Interviewer: The target is a plasmid stabilization system protein from Cyanobacteriota: MVLRIFISPKATRDLDNISDYLAQNNPDVALRFFDTTRQTIAKLAQTPYLGSLYFSNNSQLEGLRKWKVKGFDKYLIFYLIENEQLIIIRILHVSRNIRKIFNQEN

The starting binder is an antibody Fv: VH: EVKLVESGGGLVKLGGSLKLSCAASGFTPDFSFESWVRQTPEKRLELVAAITSKGFITYYPDTVKGLFTISRDNAKNTLYLQMSRLKSEDTALYYCTRSVRLSMQFGYFYYWGQGTSVTVSS VL: DIVLTQSTSSLSASLGDRVTITCRASQDIVFFLSWYQQRPDGTVKLLIYYATNLHSGVPSRFSGSGSGTDYSLTITNLEQEDIATYFCQQSKRLLRKTFGGGTKLEIK

In silico complex, binder last:
């Protein structure tokens, strides 16, 4: 069973922002990031429990999981599994203050 | 609702040049790509150029690489295709397209113009 | 490049029929497939995205299915307005999209 995929508006902006950043140095890297992020998400839709649990103080994010973008070790996909859906919450660089981000997440 | 209107098509001599325009109007949601897609006389659809919304990334298939140039004028909300050294194989109906930012739909052609016809005569 | 093959280039059917149009990819495209309708006047509209999702405003008599390399578009209760050519398109590579050769649907 493959879960339906929903990418949140914030995760969509994360993807665009990371790709723009990478493209300023190397457009081919930015294209690979687009492609591999989409393909990693498609894999998670088939095998959603691959990611490890990420514990935060935000009760609306209970059960949040993280998984690395294939080929981009510094980028994490944060997602929930609800009602046979894979919900992509954020896509973040490991250097970001992730705890602070999720305390503000609604 | 987005409306895409192409212009600049016409009859052009073999080896000539032509610049196509695509004006976008109406309510425009955030987009990820703009593209030119052509339909040959054999009714085949081919992507011939694409550009990201901020213009950092362009793509051309090998058939037109070095011959076509895609560009945007953000102030005019207008997409361009500069075509050079035109060949008979470039005769086609040229559509402008726009892809919106949605989940797994990245890069799907959501909005299409009506097309502008280019005929390359020998 | 990923080659898409629509094995049937032309289809003839009656009003009210059920028709199925197929699209085969040269490699696994992991549901990154869309279907477009091109009407006789040249107007092109998105029908189906991500293999199975109905685009907003598209009648529910249209549906998409498939996985891996094999995908299908099904039209039930065929109507006169469905006279068109139908194209599949893969977006596994965001800037290296390719189209199938098209399937022209005619009534009668």
């Amino acid at each position: 069973m493959v879960l339906r995929i929903f990418i949140s508006p914030k995760a969509t902006r994360d993807l665009d922002n990371i790709s723009d950043y990478l493209a300023q140095n190397n457009p081919d890297v930015a294209l690979r990031f687009f492609d591999t992020t989409r393909q990693t998400i498609a894999k998670l839709a088939q095998t959603p429990y691959l990611g490890s649990l990420y514990f935060s103080n935000n009760s609306q994010l209970e059960g949040l999981r993280k998984w690395k973008v294939k080929g981009f070790d510094k980028y994490l996909i944060f997602y929930l599994i609800e009602n046979e859906q894979l919900i992509i919450i954020r896509i973040l660089h490991v250097s970001r203050n992730i705890r602070k981000i999720f305390n503000q997440e609604n | 609702e987005v409306k895409l209107v192409e212009s600049g098509g016409g009859l052009v001599k073999l080896g000539g040049s032509l610049k196509l325009s695509c004006a976008a109007s109406g309510f425009t949601p955030d987009f990820s790509f703009e593209s030119w897609v052509r339909q040959t006389p054999e009714k085949r659809l081919e992507l011939v150029a694409a550009i990201t919304s901020k213009g950092f990334i362009t793509y051309y298939p090998d058939t037109v690489k070095g011959l076509f140039t895609i560009s945007r004028d953000n102030a005019k909300n207008t997409l361009y295709l500069q075509m050079s050294r035109l060949k008979s194989e470039d005769t086609a109906l040229y559509y402008c397209t726009r892809s919106v930012r949605l989940s797994m739909q990245f890069g799907y052609f959501y909005y299409w113009g009506q097309g502008t016809s280019v005929t390359v005569s020998s | 490049d990923i080659v898409l093959t629509q094995s049937t280039s032309s289809l003839s059917a009656s009003l009210g029929d059920r028709v199925t149009i197929t699209c085969r990819a040269s490699q696994d495209i992991v549901f990154f497939l869309s279907w477009y309708q091109q009407r006789p006047d040249g107007t092109v509209k998105l029908l189906i995205y991500y293999a199975t999702n109905l685009h907003s405003g598209v009648p529910s008599r249209f549906s998409g299915s498939g996985s891996g390399t094999d995908y299908s578009l099904t039209i039930t209760n065929l109507e006169q307005e469905d006279i068109a050519t139908y194209f599949c398109q893969q977006s596994k590579r965001l800037l290296r999209k390719t189209f199938g050769g098209g399937t022209k649907l005619e009534i009668k």

Where do they meet?

Designer: Everything said here about structures and binding is computed, not measured. Binder residues carry HC or LC for heavy or light chain, and numbering runs sequentially along each chain, not by an antibody scheme.

The light chain sits mainly on a target helix bearing L31, F34, D35, R38, Q39 and A42. CDR-H3 reaches a target strand at I5 and I7, while HC R101 and HC K54 form salt bridges with target D16 and D20 on another helix. Each candidate is compared with the parent sequence, meaning the best design so far.

Interviewer: What does LC F32H do?

Designer: It is predicted to be strongly deleterious. The phenylalanine, in CDR-L1, rests against target R38, Q39 and A42. With histidine, the binder cannot be placed reliably, so there are no new contacts to read. A smaller, more polar ring may cover this patch poorly.

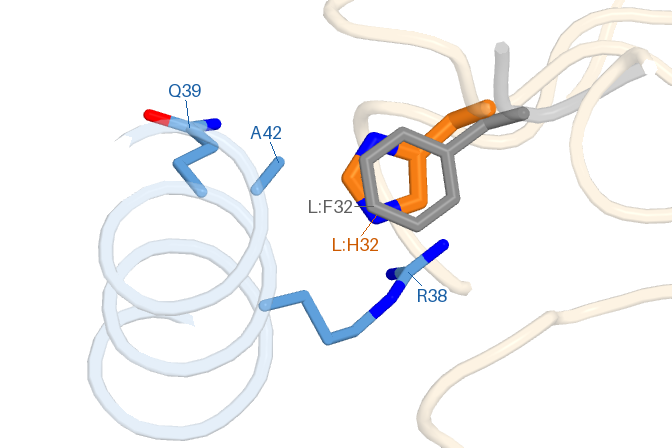
LC F32H beside target R38, Q39 and A42, with the old side chain gray, the new one orange and target residues blue. In every panel, a dashed line is a polar contact in that particular model; some don't hold up in repeat predictions, and the text doesn't count them.

Interviewer: And LC F32W?

Designer: This candidate is predicted to bind worse. Tryptophan keeps target R38 and A42 but loses Q39, and LC L94 slips off target R38. The larger ring perhaps fits less neatly, so phenylalanine stays.

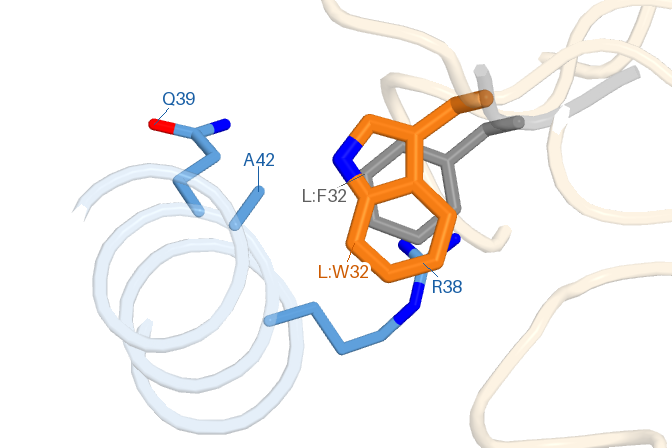
LC F32W with target R38, Q39 and A42.

Interviewer: What about HC S103N, in CDR-H3?

Designer: The change is predicted to be beneficial and enters the parent sequence. Serine touches target I7, whereas asparagine has no lasting partner, and HC K54 loses its close packing against target D20. These contacts don't explain the gain.

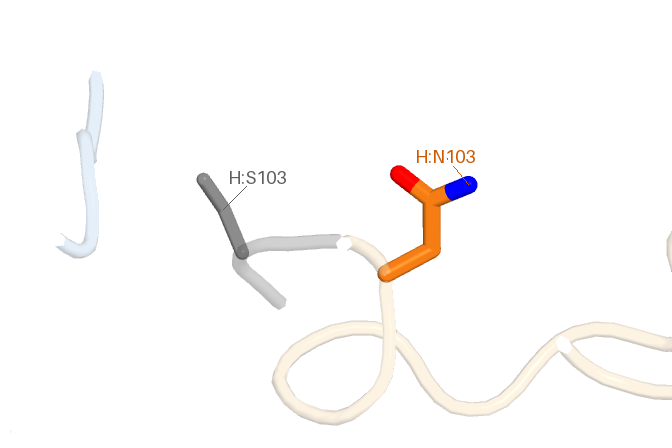
HC S103N, with the old binder laid onto the new pose and no target residue near enough to draw.

Interviewer: How does HC F33Y fare?

Designer: It is predicted to be neutral and is not kept. Neither ring at this CDR-H1 position holds a target contact in this comparison, so the added hydroxyl seems to have little to do.

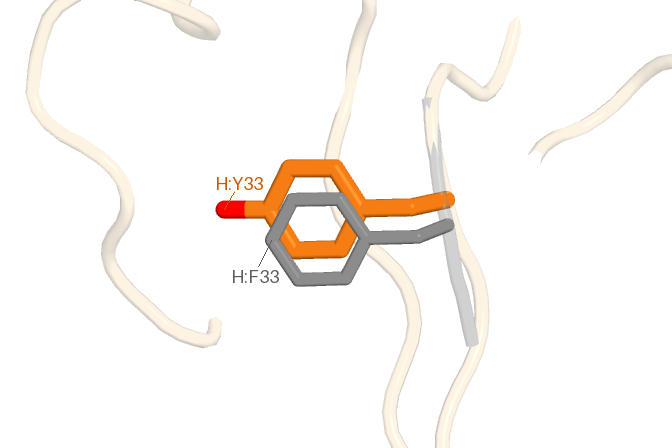
HC F33Y, with no target residue near enough to draw.

Interviewer: What comes of HC F109I + LC L94F + LC L95F?

Designer: The modelled interaction gets stronger, and all three are carried forward. The CDR-L3 rings keep the leucines' partners: LC F94 lies against target F34 and R38, its backbone hydrogen-bonded to D35, and LC F95 covers target L31. HC 109 stays off the target. Elsewhere, HC I57 reaches target S19, LC D28 forms a salt bridge with target K43, and the LC K92 backbone bonds to target Q39. Broader rings may seat the loop better, but no change can be credited alone.

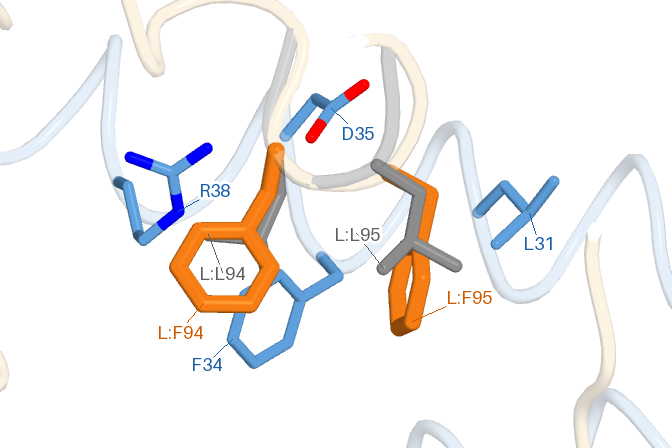
LC L94F + LC L95F with target L31, F34, D35 and R38.

Interviewer: And HC T52Y + HC F56Y + LC F32Y?

Designer: That candidate is less likely to bind, by the model. In CDR-H2, HC T52 only grazes target D20, while its replacement hydrogen-bonds to D16 and meets F34. HC Y56 adds target Q24. LC Y32 bonds to the target R38 backbone but gives up Q39. The LC K92 bond to target Q39 also goes, as does the contact of HC I57 with target L31. The new hydrogen bonds apparently don't repay those losses.

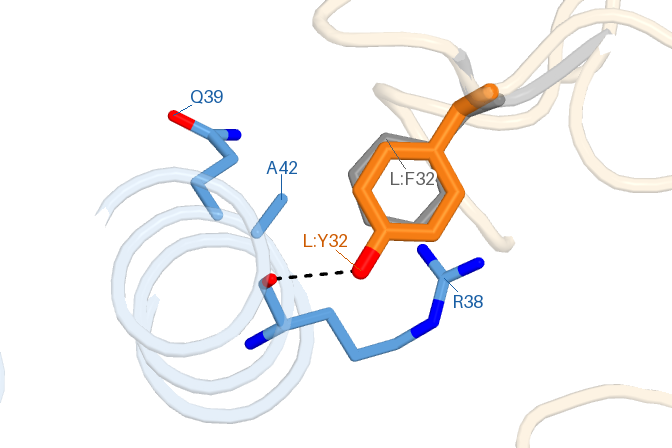
LC F32Y with target R38, Q39 and A42.

Interviewer: What happens with LC Y50L, in CDR-L2?

Designer: It is predicted to be deleterious. Tyrosine leans on target I5, and leucine finds no stable contact. LC F31 gains target A42, but LC D28 and LC V30 both lose target K43. The ring's reach probably helps position the light chain.

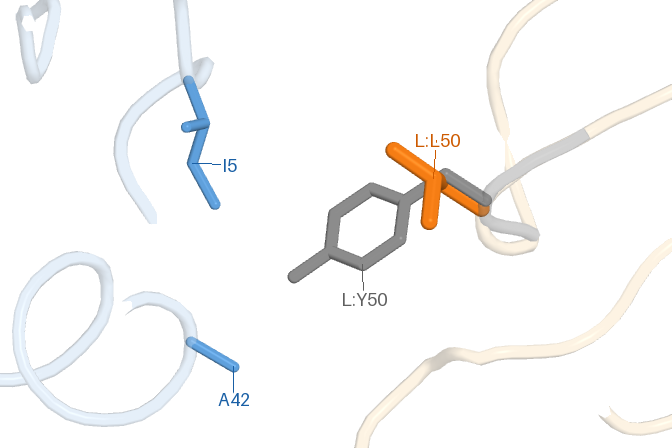
LC Y50L with target I5 and A42.

Interviewer: How about HC M104G + LC K92Y + LC K97R?

Designer: Predicted binding is about the same, so the parent sequence stands. There, HC M104 lies along target F6, S8 and P9. Glycine drops those contacts but keeps the backbone hydrogen bond with target I7, which needs no side chain. LC Y92 holds target Q39 as lysine does, LC 97 remains out of contact, and LC D28 and LC V30 lose target K43. The changes could each be minor or could offset one another.

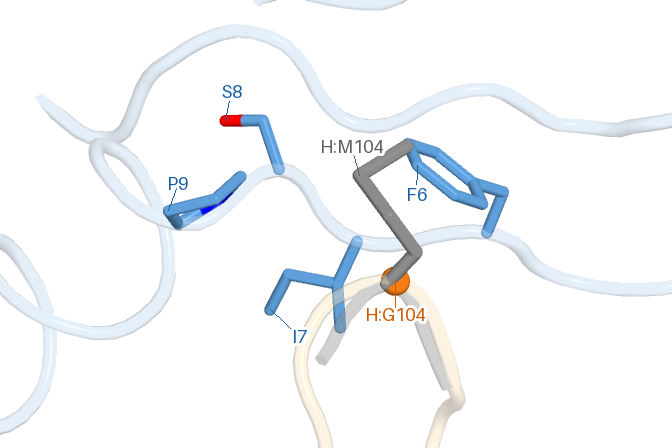
HC M104G with target F6, I7, S8 and P9.

Interviewer: What does HC F33Y + LC S91E + LC K92D give?

Designer: The modelled interaction gets much weaker. HC F33 now touches target F34 in the parent sequence, and tyrosine does not. Both acids retain backbone bonds, to target R38 and Q39, but LC D92 no longer nestles against target Q39, and LC F94 leaves target R38. LC R96 does gain a salt bridge with target D35. Stripping water from carboxylates that form no salt bridge with the target may be costly.

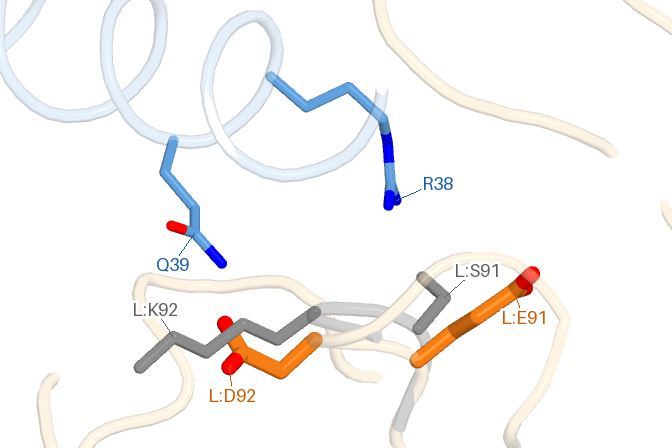
LC K92D + LC S91E with target R38 and Q39.

Interviewer: And LC F32Y + LC F94N + LC F95I?

Designer: This candidate is predicted to bind far worse. LC Y32 again trades target Q39 for a bond to the R38 backbone. LC N94 keeps target F34 and D35 but loses R38, while LC I95 still meets target L31. HC M104 also loses its backbone bond with target I7. A small amide is plausibly a poor substitute for a ring lying along arginine, though that change isn't isolated.

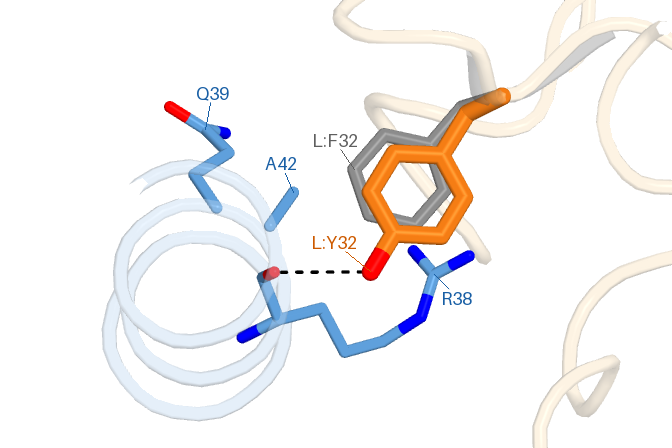
LC F32Y beside target R38, Q39 and A42.

Interviewer: What about HC K54R, in CDR-H2?

Designer: It is predicted to be neutral, and lysine stays. Arginine preserves the salt bridge with target D20 and adds a hydrogen bond to N17. The shared positive charge may be what matters.

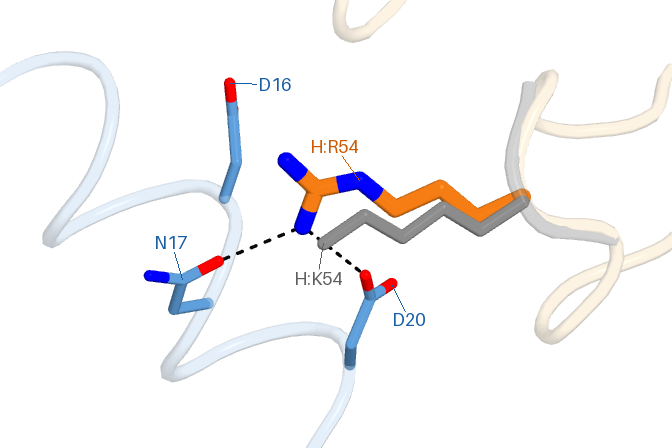
HC K54R with target D16, N17 and D20.

Interviewer: How does HC Y59H + LC F31L + LC F32L compare?

Designer: The combination is predicted to be deleterious. HC 59 loses a glancing contact with target L31. LC L31 keeps target V2 and adds Q46, but LC L32 holds only target Q39, giving up R38 and A42. LC S91 and LC Y50 gain contacts with those two residues, seemingly without replacing the ring.

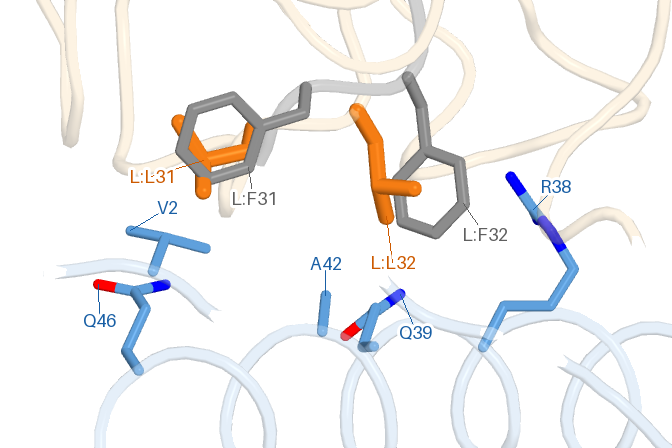
LC F32L + LC F31L with target V2, R38, Q39, A42 and Q46.

Interviewer: And LC F32I + LC Y50H + LC N53R?

Designer: By the model, it is far less likely to bind. LC I32, like leucine, retains only target Q39. LC H50 merely brushes target I5, and LC R53, replacing an unengaged asparagine, puts a positive charge beside target R4. Lost packing and repulsion could both contribute.

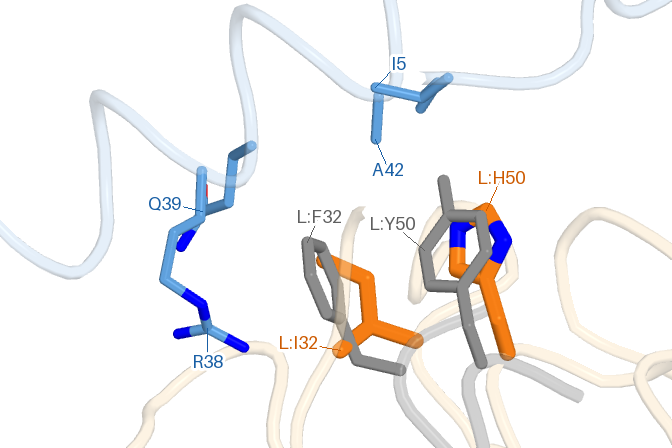
LC F32I + LC Y50H with target I5, R38, Q39 and A42.

Interviewer: What follows from HC F106D + LC S91D + LC F94D?

Designer: Together they are predicted to be strongly deleterious. HC F106 sits among target I5, R38 and I41, while aspartate there meets only the nonpolar I5 and I7. LC D91 and LC D94 both form salt bridges with target R38, but the latter also lies near negatively charged target D35. HC M104 loses its backbone bond with target I7. Pairing with the arginine probably cannot pay for the lost rings and misplaced charge.

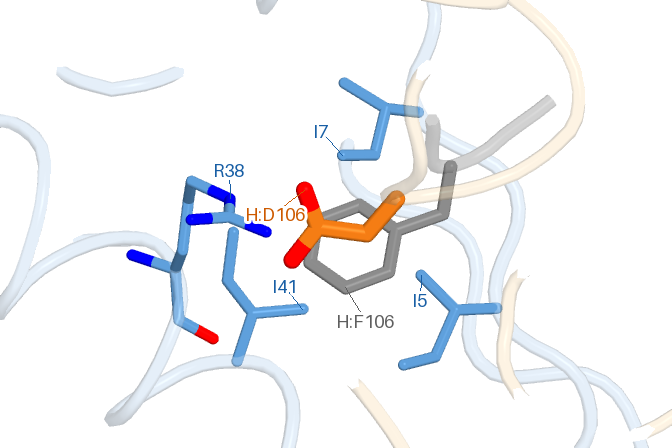
HC F106D with target I5, I7, R38 and I41.

Interviewer: What about HC F56I + HC G107A + LC K92Y?

Designer: This candidate is predicted to bind better and becomes the parent sequence. HC I56 stays against target D20, and HC 107 remains out of contact. LC Y92 keeps lysine's contacts with target Q39 and adds a side-chain hydrogen bond to it. CDR-H3 rearranges its contacts: HC N103 meets target F6 and takes over the backbone bond with target I7 from HC M104, which reaches target R4. Alanine may stiffen that loop. Since LC K92Y also appears in a neutral candidate, it can't claim the gain alone.

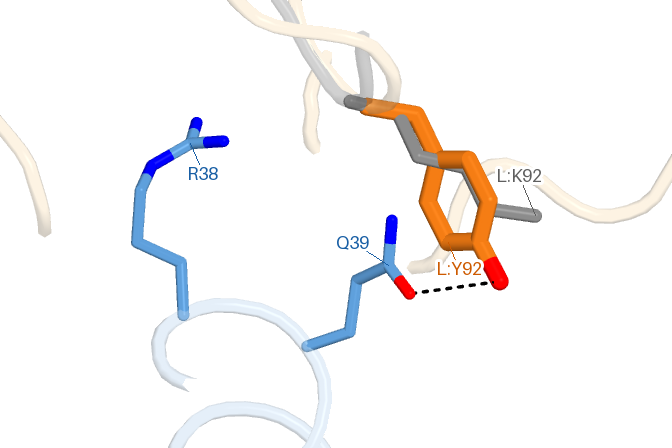
LC K92Y with target R38 and Q39.

Interviewer: How does HC R101Y + HC M104G + LC F95Y fare?

Designer: The modelled interaction gets weaker. HC Y101 keeps target T12 but cannot form arginine's salt bridge with D16. HC G104 exchanges contacts with target R4 and F6 for a backbone bond with I7, and LC Y95 keeps target L31 but loses F34. The missing charge pair and thinner packing are both plausible causes.

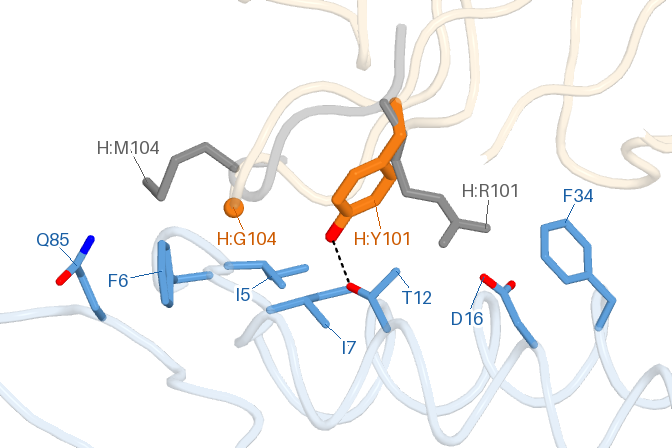
HC M104G + HC R101Y with target residues including F6, I7, T12 and D16.

Interviewer: And HC K54R on this parent sequence?

Designer: Again it is predicted to be neutral and is not kept. Lysine now already bonds to target N17 as well as D20, and arginine adds only a contact with D16.

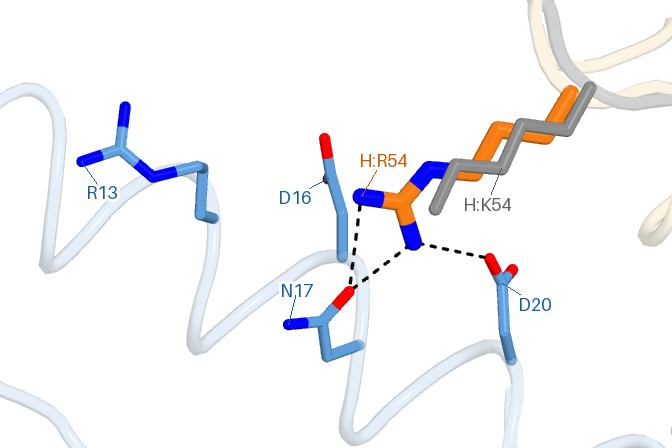
HC K54R with target R13, D16, N17 and D20.

Interviewer: What does HC Y108V + LC V30A + LC Y92P do?

Designer: It is predicted to bind far worse. In the parent sequence, HC Y108 skims target F34, LC V30 touches target A42 and K43, and LC Y92 grips target Q39. The candidate's placement is too uncertain to assign contacts. Proline lacks a backbone NH and may distort CDR-L3, while the other changes remove bulk.

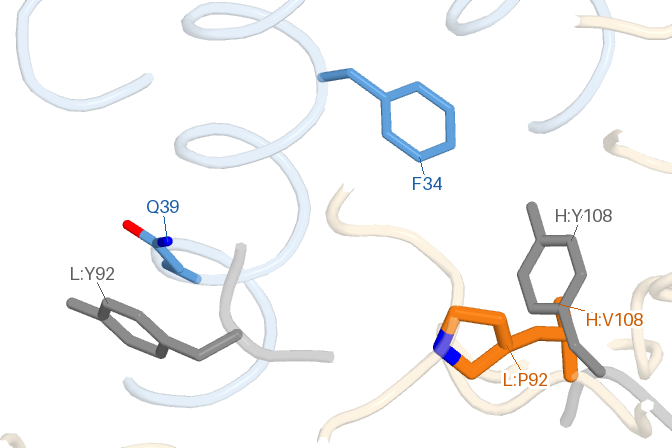
LC Y92P + HC Y108V laid onto the earlier design's pose, with target F34 and Q39.

Interviewer: Which design comes out best overall?

Designer: The one carrying HC F56I + HC S103N + HC G107A + HC F109I + LC K92Y + LC L94F + LC L95F. It is predicted to bind far better than the start, with a confidently modelled interface: VH: EVKLVESGGGLVKLGGSLKLSCAASGFTPDFSFESWVRQTPEKRLELVAAITSKGIITYYPDTVKGLFTISRDNAKNTLYLQMSRLKSEDTALYYCTRSVRLNMQFAYIYYWGQGTSVTVSS VL: DIVLTQSTSSLSASLGDRVTITCRASQDIVFFLSWYQQRPDGTVKLLIYYATNLHSGVPSRFSGSGSGTDYSLTITNLEQEDIATYFCQQSYRFFRKTFGGGTKLEIK

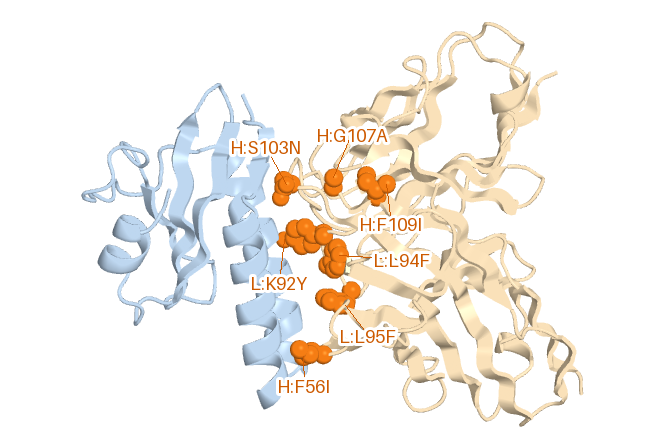
The whole final complex, with the target pale blue, the binder pale orange and side chains that differ from the start as orange spheres.

Interviewer: So what does this target want from a binder?

Designer: The predictions favor aromatic cover on the target helix from L31 to A42. The clearest case is phenylalanine at LC 32, spanning target R38, Q39 and A42: every candidate replacing it is predicted to bind worse, though only histidine and tryptophan appear alone. Phenylalanines at LC 94 and LC 95 and tyrosine at LC 92 have support only from combined changes.

Along the target strand, the predictions favor LC Y50 and HC F106 against target I5, with HC N103 and HC Q105 pairing backbone to backbone with target I7 and I5. Opposite target D16 and D20, they favor positive charge: arginine at HC 101, and either lysine or arginine at HC 54.

They argue against shrinking the central rings, placing positive charge beside target R4, putting proline at LC 92, and surrounding target R38 with acids, although most of that evidence comes from grouped changes. In these models, that arginine is best met with rings and a backbone hydrogen bond.